# Minibinder variants against a Pseudoalteromonas FHA domain-containing protein

A loop phenylalanine, surrounded by polar residues and flanked by a small hydrophobic patch, marks this site on an FHA domain-containing protein from Pseudoalteromonas. The starting design is a helical minibinder of 94 residues.

Target sequence: MAHLLLAQTNDHILLKPLHRFGRAQDEVDTQVFGIEISRHHAVIVWTGEQWMLKDISKNGVFVNQVKISPEVDTVLSLGDVITFSDLHPHSFVVSSLAPPKQSG

Starting binder sequence: SHLMWAYISTILNLIQFRGAKDWKAVRKAYDKIVTEELYKDKKVMKKFLALLKKLIDEIKAKVKKGELPGTSEKDVKTYEDLHAKAEAELKKMQ

Computed backbone of the complex, before any changes:
Amino acid sequence: MAHLLLAQTNDHILLKPLHRFGRAQDEVDTQVFGIEISRHHAVIVWTGEQWMLKDISKNGVFVNQVKISPEVDTVLSLGDVITFSDLHPHSFVVSSLAPPKQSG
Amino acid sequence: SHLMWAYISTILNLIQFRGAKDWKAVRKAYDKIVTEELYKDKKVMKKFLALLKKLIDEIKAKVKKGELPGTSEKDVKTYEDLHAKAEAELKKMQ
Repeated sequence: MAHLLLAQTNDHILLKPLHRFGRAQDEVDTQVFGIEISRHHAVIVWTGEQWMLKDISKNGVFVNQVKISPEVDTVLSLGDVITFSDLHPHSFVVSSLAPPKQSG
Repeated sequence: SHLMWAYISTILNLIQFRGAKDWKAVRKAYDKIVTEELYKDKKVMKKFLALLKKLIDEIKAKVKKGELPGTSEKDVKTYEDLHAKAEAELKKMQ
């Protein structure tokens, strides 16, 4: 299964095939805290072939300290470091890109 | 202030997966404050920081008892320092 590693705590986040990130507690799959974090900030999605990251935020999504374009989806690679803020309180490291379990 | 919220948010992102008993209450209070825009009310924020301190104290006690092997006393010190900074920012309000 694909998962992210929280660099500062070593916690693992198991990725759903459509995995939502943001501040809005009951409207996302992983809550990210911060005043600069949009209610719906980013989505990581399995396309059937690869894991893609989509920026839907007001203030941006960063991969390896580079702001990604909200106009195109970004293909994730192992070891990519995702942050949802240029203030960098928390980093998510792509630690597995295995396809989701599709058992029905 | 933005600084107070940065300190609070950092604590929450660091401790959200520790499995602490008081976590759900802290998360719920945070969401209500943000959703209802209560963050300018000094009394509300004072109460929130007290609730957050209770959570940090729970984690501290568990670490001391060896009940959280993935969390160190240094980690708890970090939470306490950030909380103290948030309280200092709260005192500047009004």

Binder helices 1 and 2 enclose this phenylalanine, target F33, with S9, L12, N13, Q16, W23 and Y30, while the loop between them reaches target L6, D11 and I13. All structures and binding outcomes are computational estimates, and none has been measured. Each variant is made from, and compared with, the best design so far, called the template.

## Helix 2 and the preceding loop

The variant R27N/D31N alters helix 2, where both original residues lie against target Q25 and D31 hydrogen-bonds to target Q31. It is predicted to bind more tightly and becomes the template. Both asparagines contact Q25, and the hydrogen bond to Q31 now comes from N27. Neutral amides may suit this glutamine-bearing surface, although the effects of the two mutations cannot be separated.

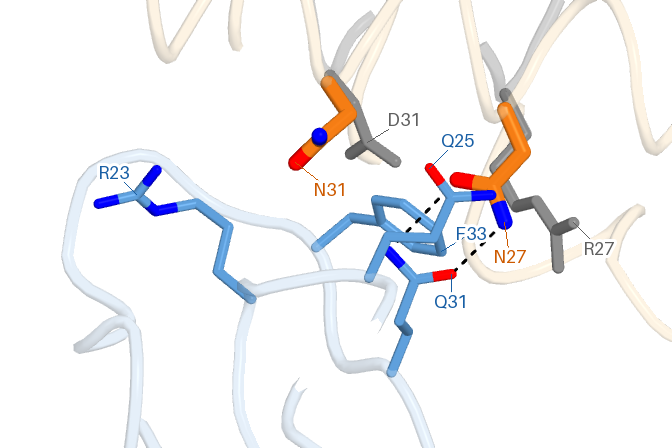
R27N/D31N near target R23, Q25, Q31 and F33, with old side chains in gray, new ones in orange and target residues in blue. Here and below, any dashes link polar atoms that lie close in one sampled model; the description keeps to bonds found in a majority of the models.

Y30R replaces the helix 2 tyrosine that rests against target F33. The variant is much less likely to bind, by the model, and is discarded. No reliable pose emerges, but arginine would remove an aromatic partner of F33 and bring positive charge near target R23, either of which could be costly.

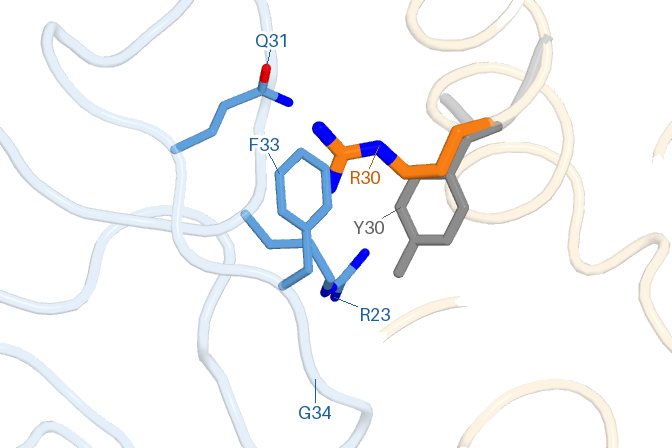
Y30R superimposed on the template's pose, with target R23, Q31, F33 and G34.

In the binder's loop, F17 covers target L6, D11 and I13. With F17R, the modelled interface deteriorates sharply, so phenylalanine stays. The variant cannot be placed with confidence. Although arginine could in principle pair with D11, the aliphatic side chains of L6 and I13 probably call for a nonpolar partner.

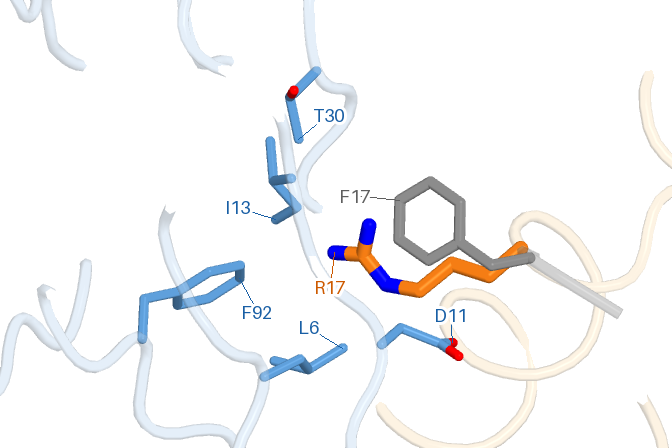
F17R with target L6, D11, I13, T30 and F92.

## Around the target's charged residues

R18K/T35D changes a loop arginine that forms a salt bridge with target D11 and a helix 2 threonine that only grazes target R39. The modelled interface improves, and both mutations are carried forward. K18 has no lasting contact, whereas D35 forms salt bridges with target R23 and R39. Binder Y30 and N31 also gain contact with R23. The pairing of aspartate with this basic patch plausibly outweighs the lost bridge to D11.

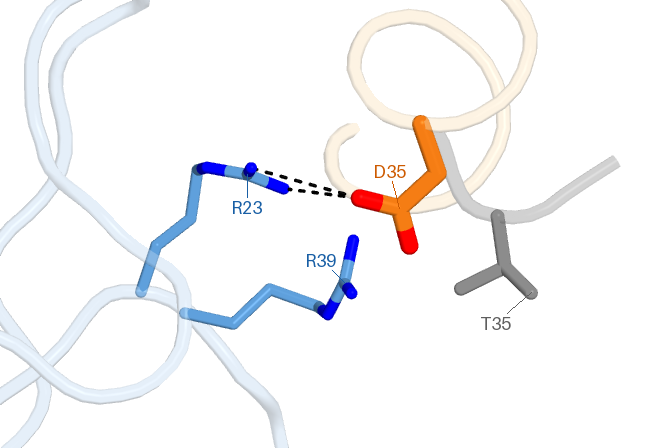
T35D beside target R23 and R39.

L14Y/D35Q replaces that salt-bridging aspartate together with a helix 1 leucine lying at the edge of target Q8 and T9. Predicted binding is far weaker, and the template is retained. There is no dependable pose to inspect. Glutamine lacks the charge that complements the target arginines, and tyrosine may be too bulky at position 14, so either mutation could be responsible.

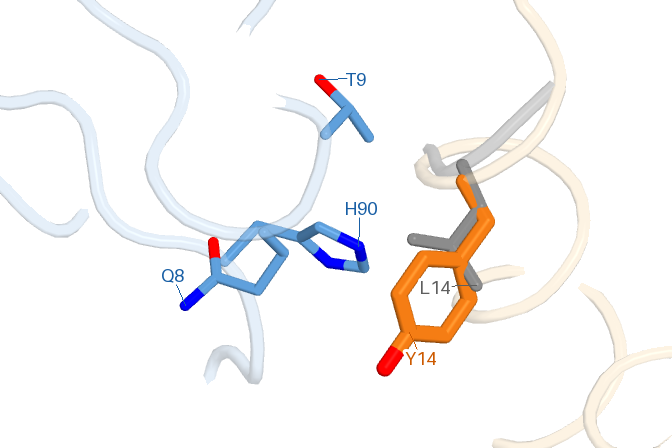
L14Y with target Q8, T9 and H90.

## Helix 1 and the target's central loop

W5M removes a helix 1 tryptophan that touches target I35 in the starting design but has no stable contact in the current template. This variant is predicted to bind much more tightly and is adopted. M5 settles against I35, as does binder H2, while binder N31 loses a hydrogen bond to the backbone of target R23. The slender, flexible methionine probably fits the branched isoleucine better than a rigid indole does.

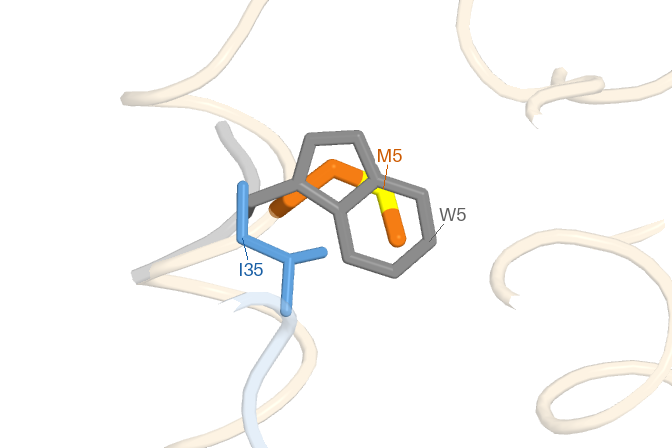
W5M next to target I35.

Binder S9 sits against target F33, and K28, on helix 2, just brushes target Q25. Mutating both, in S9N/K28D, gives a design that is predicted to bind far worse and is not kept. N9 still meets F33, and D28 has no steady partner. Elsewhere, binder H2 leaves target I35, F17 leaves target D11 and Y30 leaves target R23, although binder N31 and Y39 gain contacts. A larger residue at position 9 may shift the binder, but the charge reversal could also contribute.

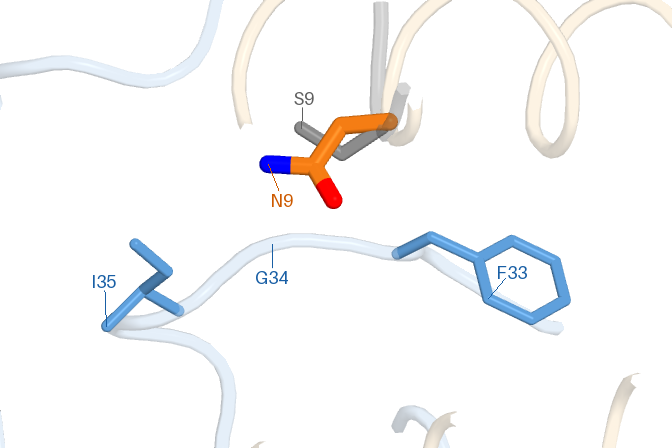
S9N with target F33, G34 and I35.

## Binder loops near target D11

K18R returns arginine to a loop position where lysine makes no persistent contact. The design is more likely to bind, by the model, and becomes the template. The salt bridge with target D11 reappears, probably because the guanidinium group reaches and holds the carboxylate more readily. This also suggests that T35D accounts for the earlier gain from R18K/T35D.

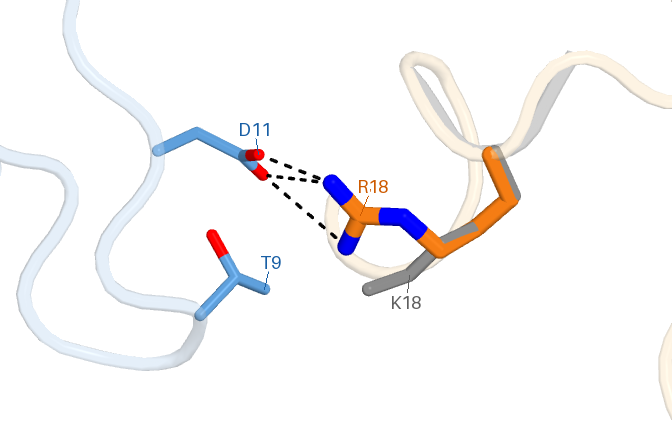
K18R with target T9 and D11.

G70N/D81S alters a loop glycine and a helix 4 aspartate, neither in regular contact with the target. Predicted binding is essentially unchanged, and the template stands. N70 merely skims target D11 and S81 finds no partner, consistent with both positions being peripheral.

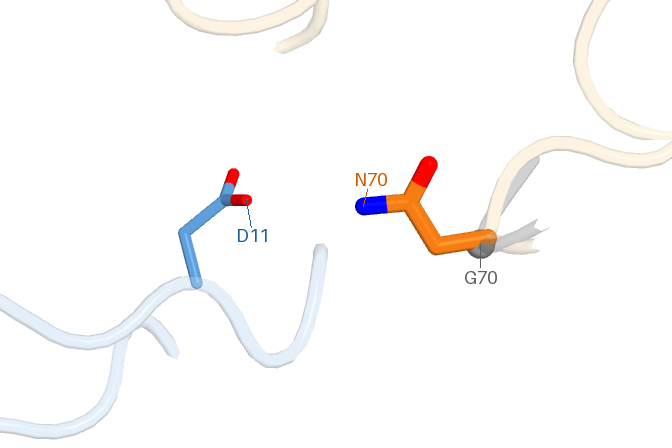
G70N near target D11.

## The pocket for target F33 and its surroundings

L12F/N27H changes two binder residues that border target F33, with N27 also touching target Q25 and hydrogen-bonding to Q31. The modelled interface deteriorates markedly, and the pair is dropped. Both new residues preserve those contacts and binder N31 gains others with target R23, but binder W23 loses F33. The added rings may crowd the pocket, though the contacts alone hardly explain so large a decline.

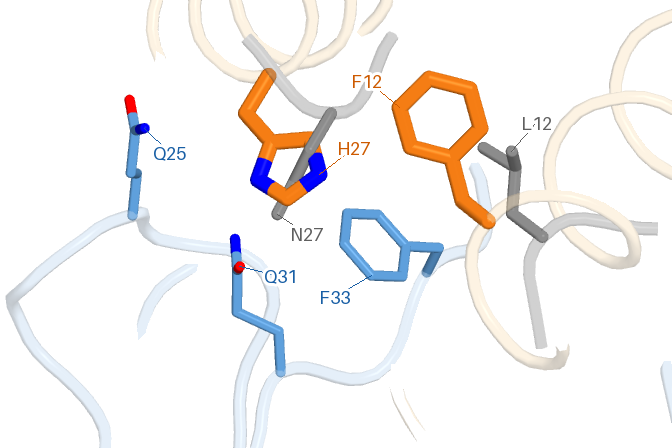
L12F/N27H with target Q25, Q31 and F33.

In the template, binder S9 and Y30 both touch target F33, and Y30 also lies against target R23 and hydrogen-bonds to the backbone of G34. S9T/Y30L is predicted to bind much more weakly and is set aside. T9 contacts F33 and G34, while L30 retains only F33. Loss of the aromatic ring and its reach is a likely cause, although threonine may also be too large for position 9.

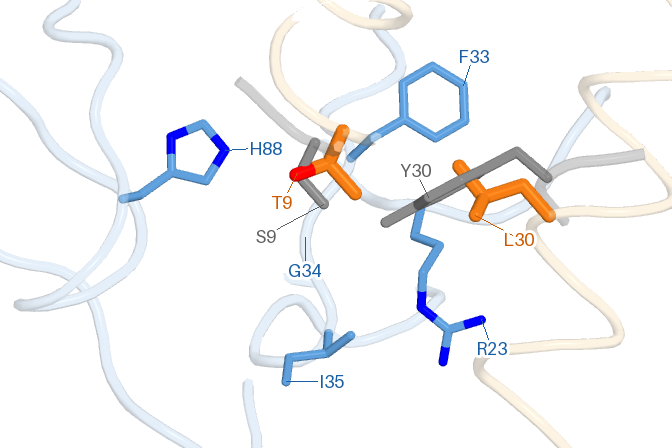
S9T/Y30L with target R23, F33, G34, I35 and H88.

H2V/L14S shortens two helix 1 side chains, which rest on target I35 and Q8, respectively. By the model, binding becomes far less likely, so neither mutation is kept. V2 and S14 both lack steady contact with the target. They are probably too short, and new contacts from binder N31 and Y39 apparently do not compensate.

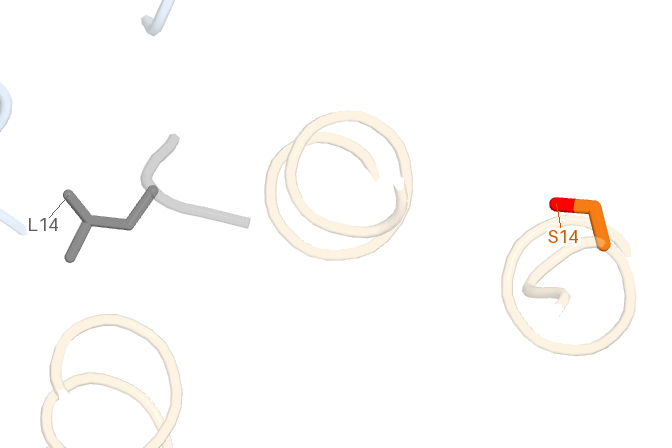
L14S with the template superimposed on the variant's pose and no target residue close enough to draw.

Y30W puts a larger ring in place of the tyrosine that contacts target R23, F33 and the G34 backbone. The variant is predicted to bind about as well, and the template keeps tyrosine. W30 touches the same residues without the hydrogen bond, and binder Q16 loses its bond to the backbone of target Q31. Taken with the arginine and leucine variants, this suggests that a broad aromatic surface matters more here than the hydroxyl.

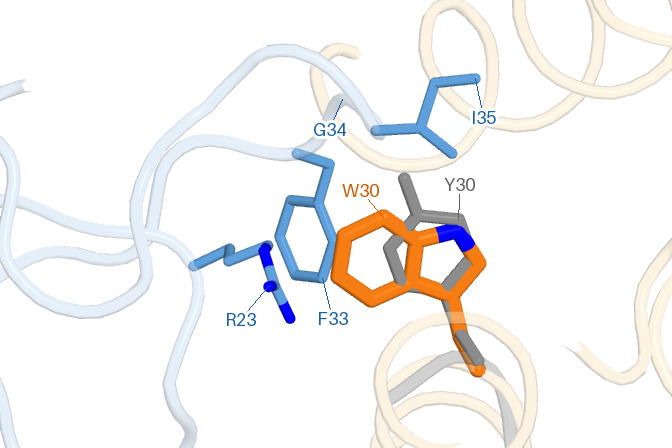
Y30W with target R23, F33, G34 and I35.

L12K/N27L introduces a charge where leucine contacts target F33, and a nonpolar side chain where asparagine meets target Q25, Q31 and F33. Computed binding is far worse, leaving the template in place. The complex has no trustworthy pose. Burying lysine beside F33 is likely to be unfavorable, and leucine cannot supply the hydrogen bond to Q31, but neither effect is isolated.

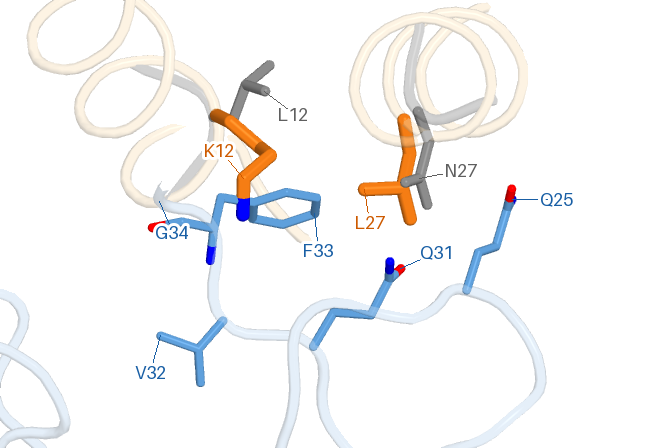
L12K/N27L overlaid on the template's pose, with target Q25, Q31, V32, F33 and G34.

## Helix 4 and the interface rim

D81N neutralizes a helix 4 residue with no consistent partner on the target. The modelled interface holds steady, and the mutation is not adopted. N81 likewise makes no lasting contact, so charge at this position appears unimportant.

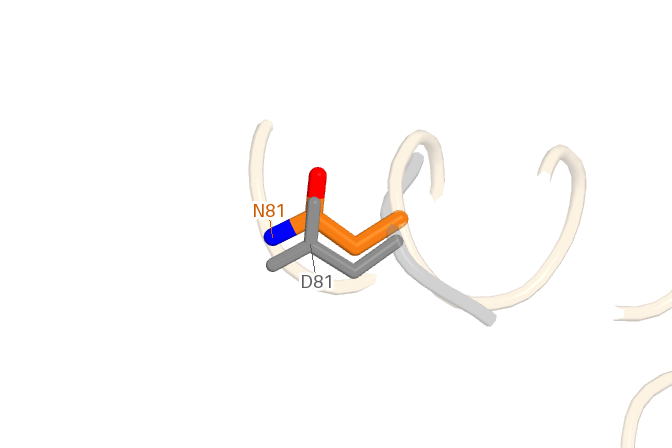
D81N, with no target residue near enough to be shown.

L14V trims the helix 1 leucine that lies against target Q8. This variant is predicted to bind worse, and leucine is retained. V14 contacts target T9 instead, while binder N31 and Y39 pick up target R23 and I35, respectively. Leucine may offer a suitable length and shape for Q8, which would also fit the tyrosine and serine variants, and it is generally a better helix former than valine.

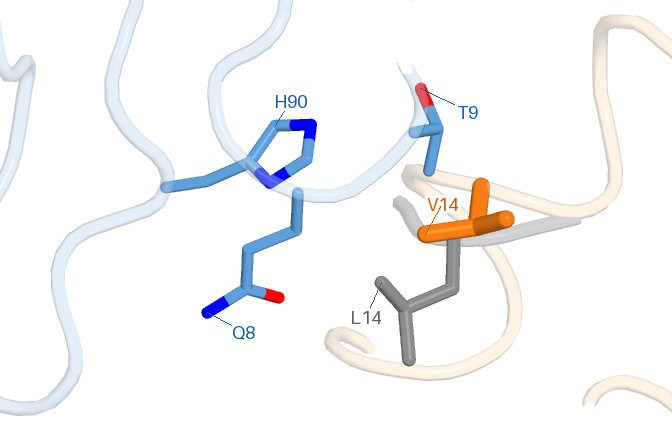
L14V with target Q8, T9 and H90.

## The interface as a whole

The best design overall is the template established by K18R. It differs from the start by W5M/R27N/D31N/T35D, is predicted to bind much more tightly, and has a confidently modelled interface.

Final binder sequence: SHLMMAYISTILNLIQFRGAKDWKAVNKAYNKIVDEELYKDKKVMKKFLALLKKLIDEIKAKVKKGELPGTSEKDVKTYEDLHAKAEAELKKMQ

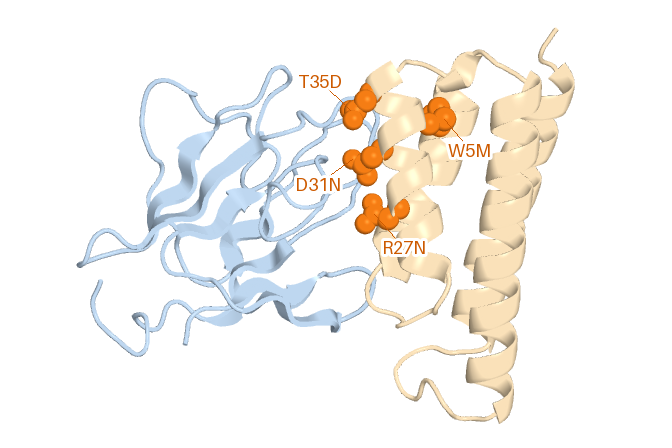
The final complex, with the target in pale blue, the binder in pale orange and side chains that differ from the start as orange spheres.

The predictions favor a close-fitting pocket around target F33, built from binder S9, L12, N13, Q16, W23, N27 and an aromatic residue at position 30, either tyrosine or tryptophan. Beside the pocket, they favor F17 over target L6 and I13, leucine at position 14 against target Q8, and methionine at position 5, accompanied by H2, against target I35. The preferred polar residues complement their neighbors: asparagines at positions 27 and 31 for the target's glutamines, D35 for target R23 and R39, and R18 for target D11.

The model argues against arginine at binder position 17 or 30 and against shortening L14. With less certainty, because the mutations come in pairs, it also disfavors enlarging S9, adding bulk or charge at position 12, replacing N27 with histidine or leucine, and neutralizing D35. The mutations tried at peripheral positions 70 and 81 offer no predicted benefit.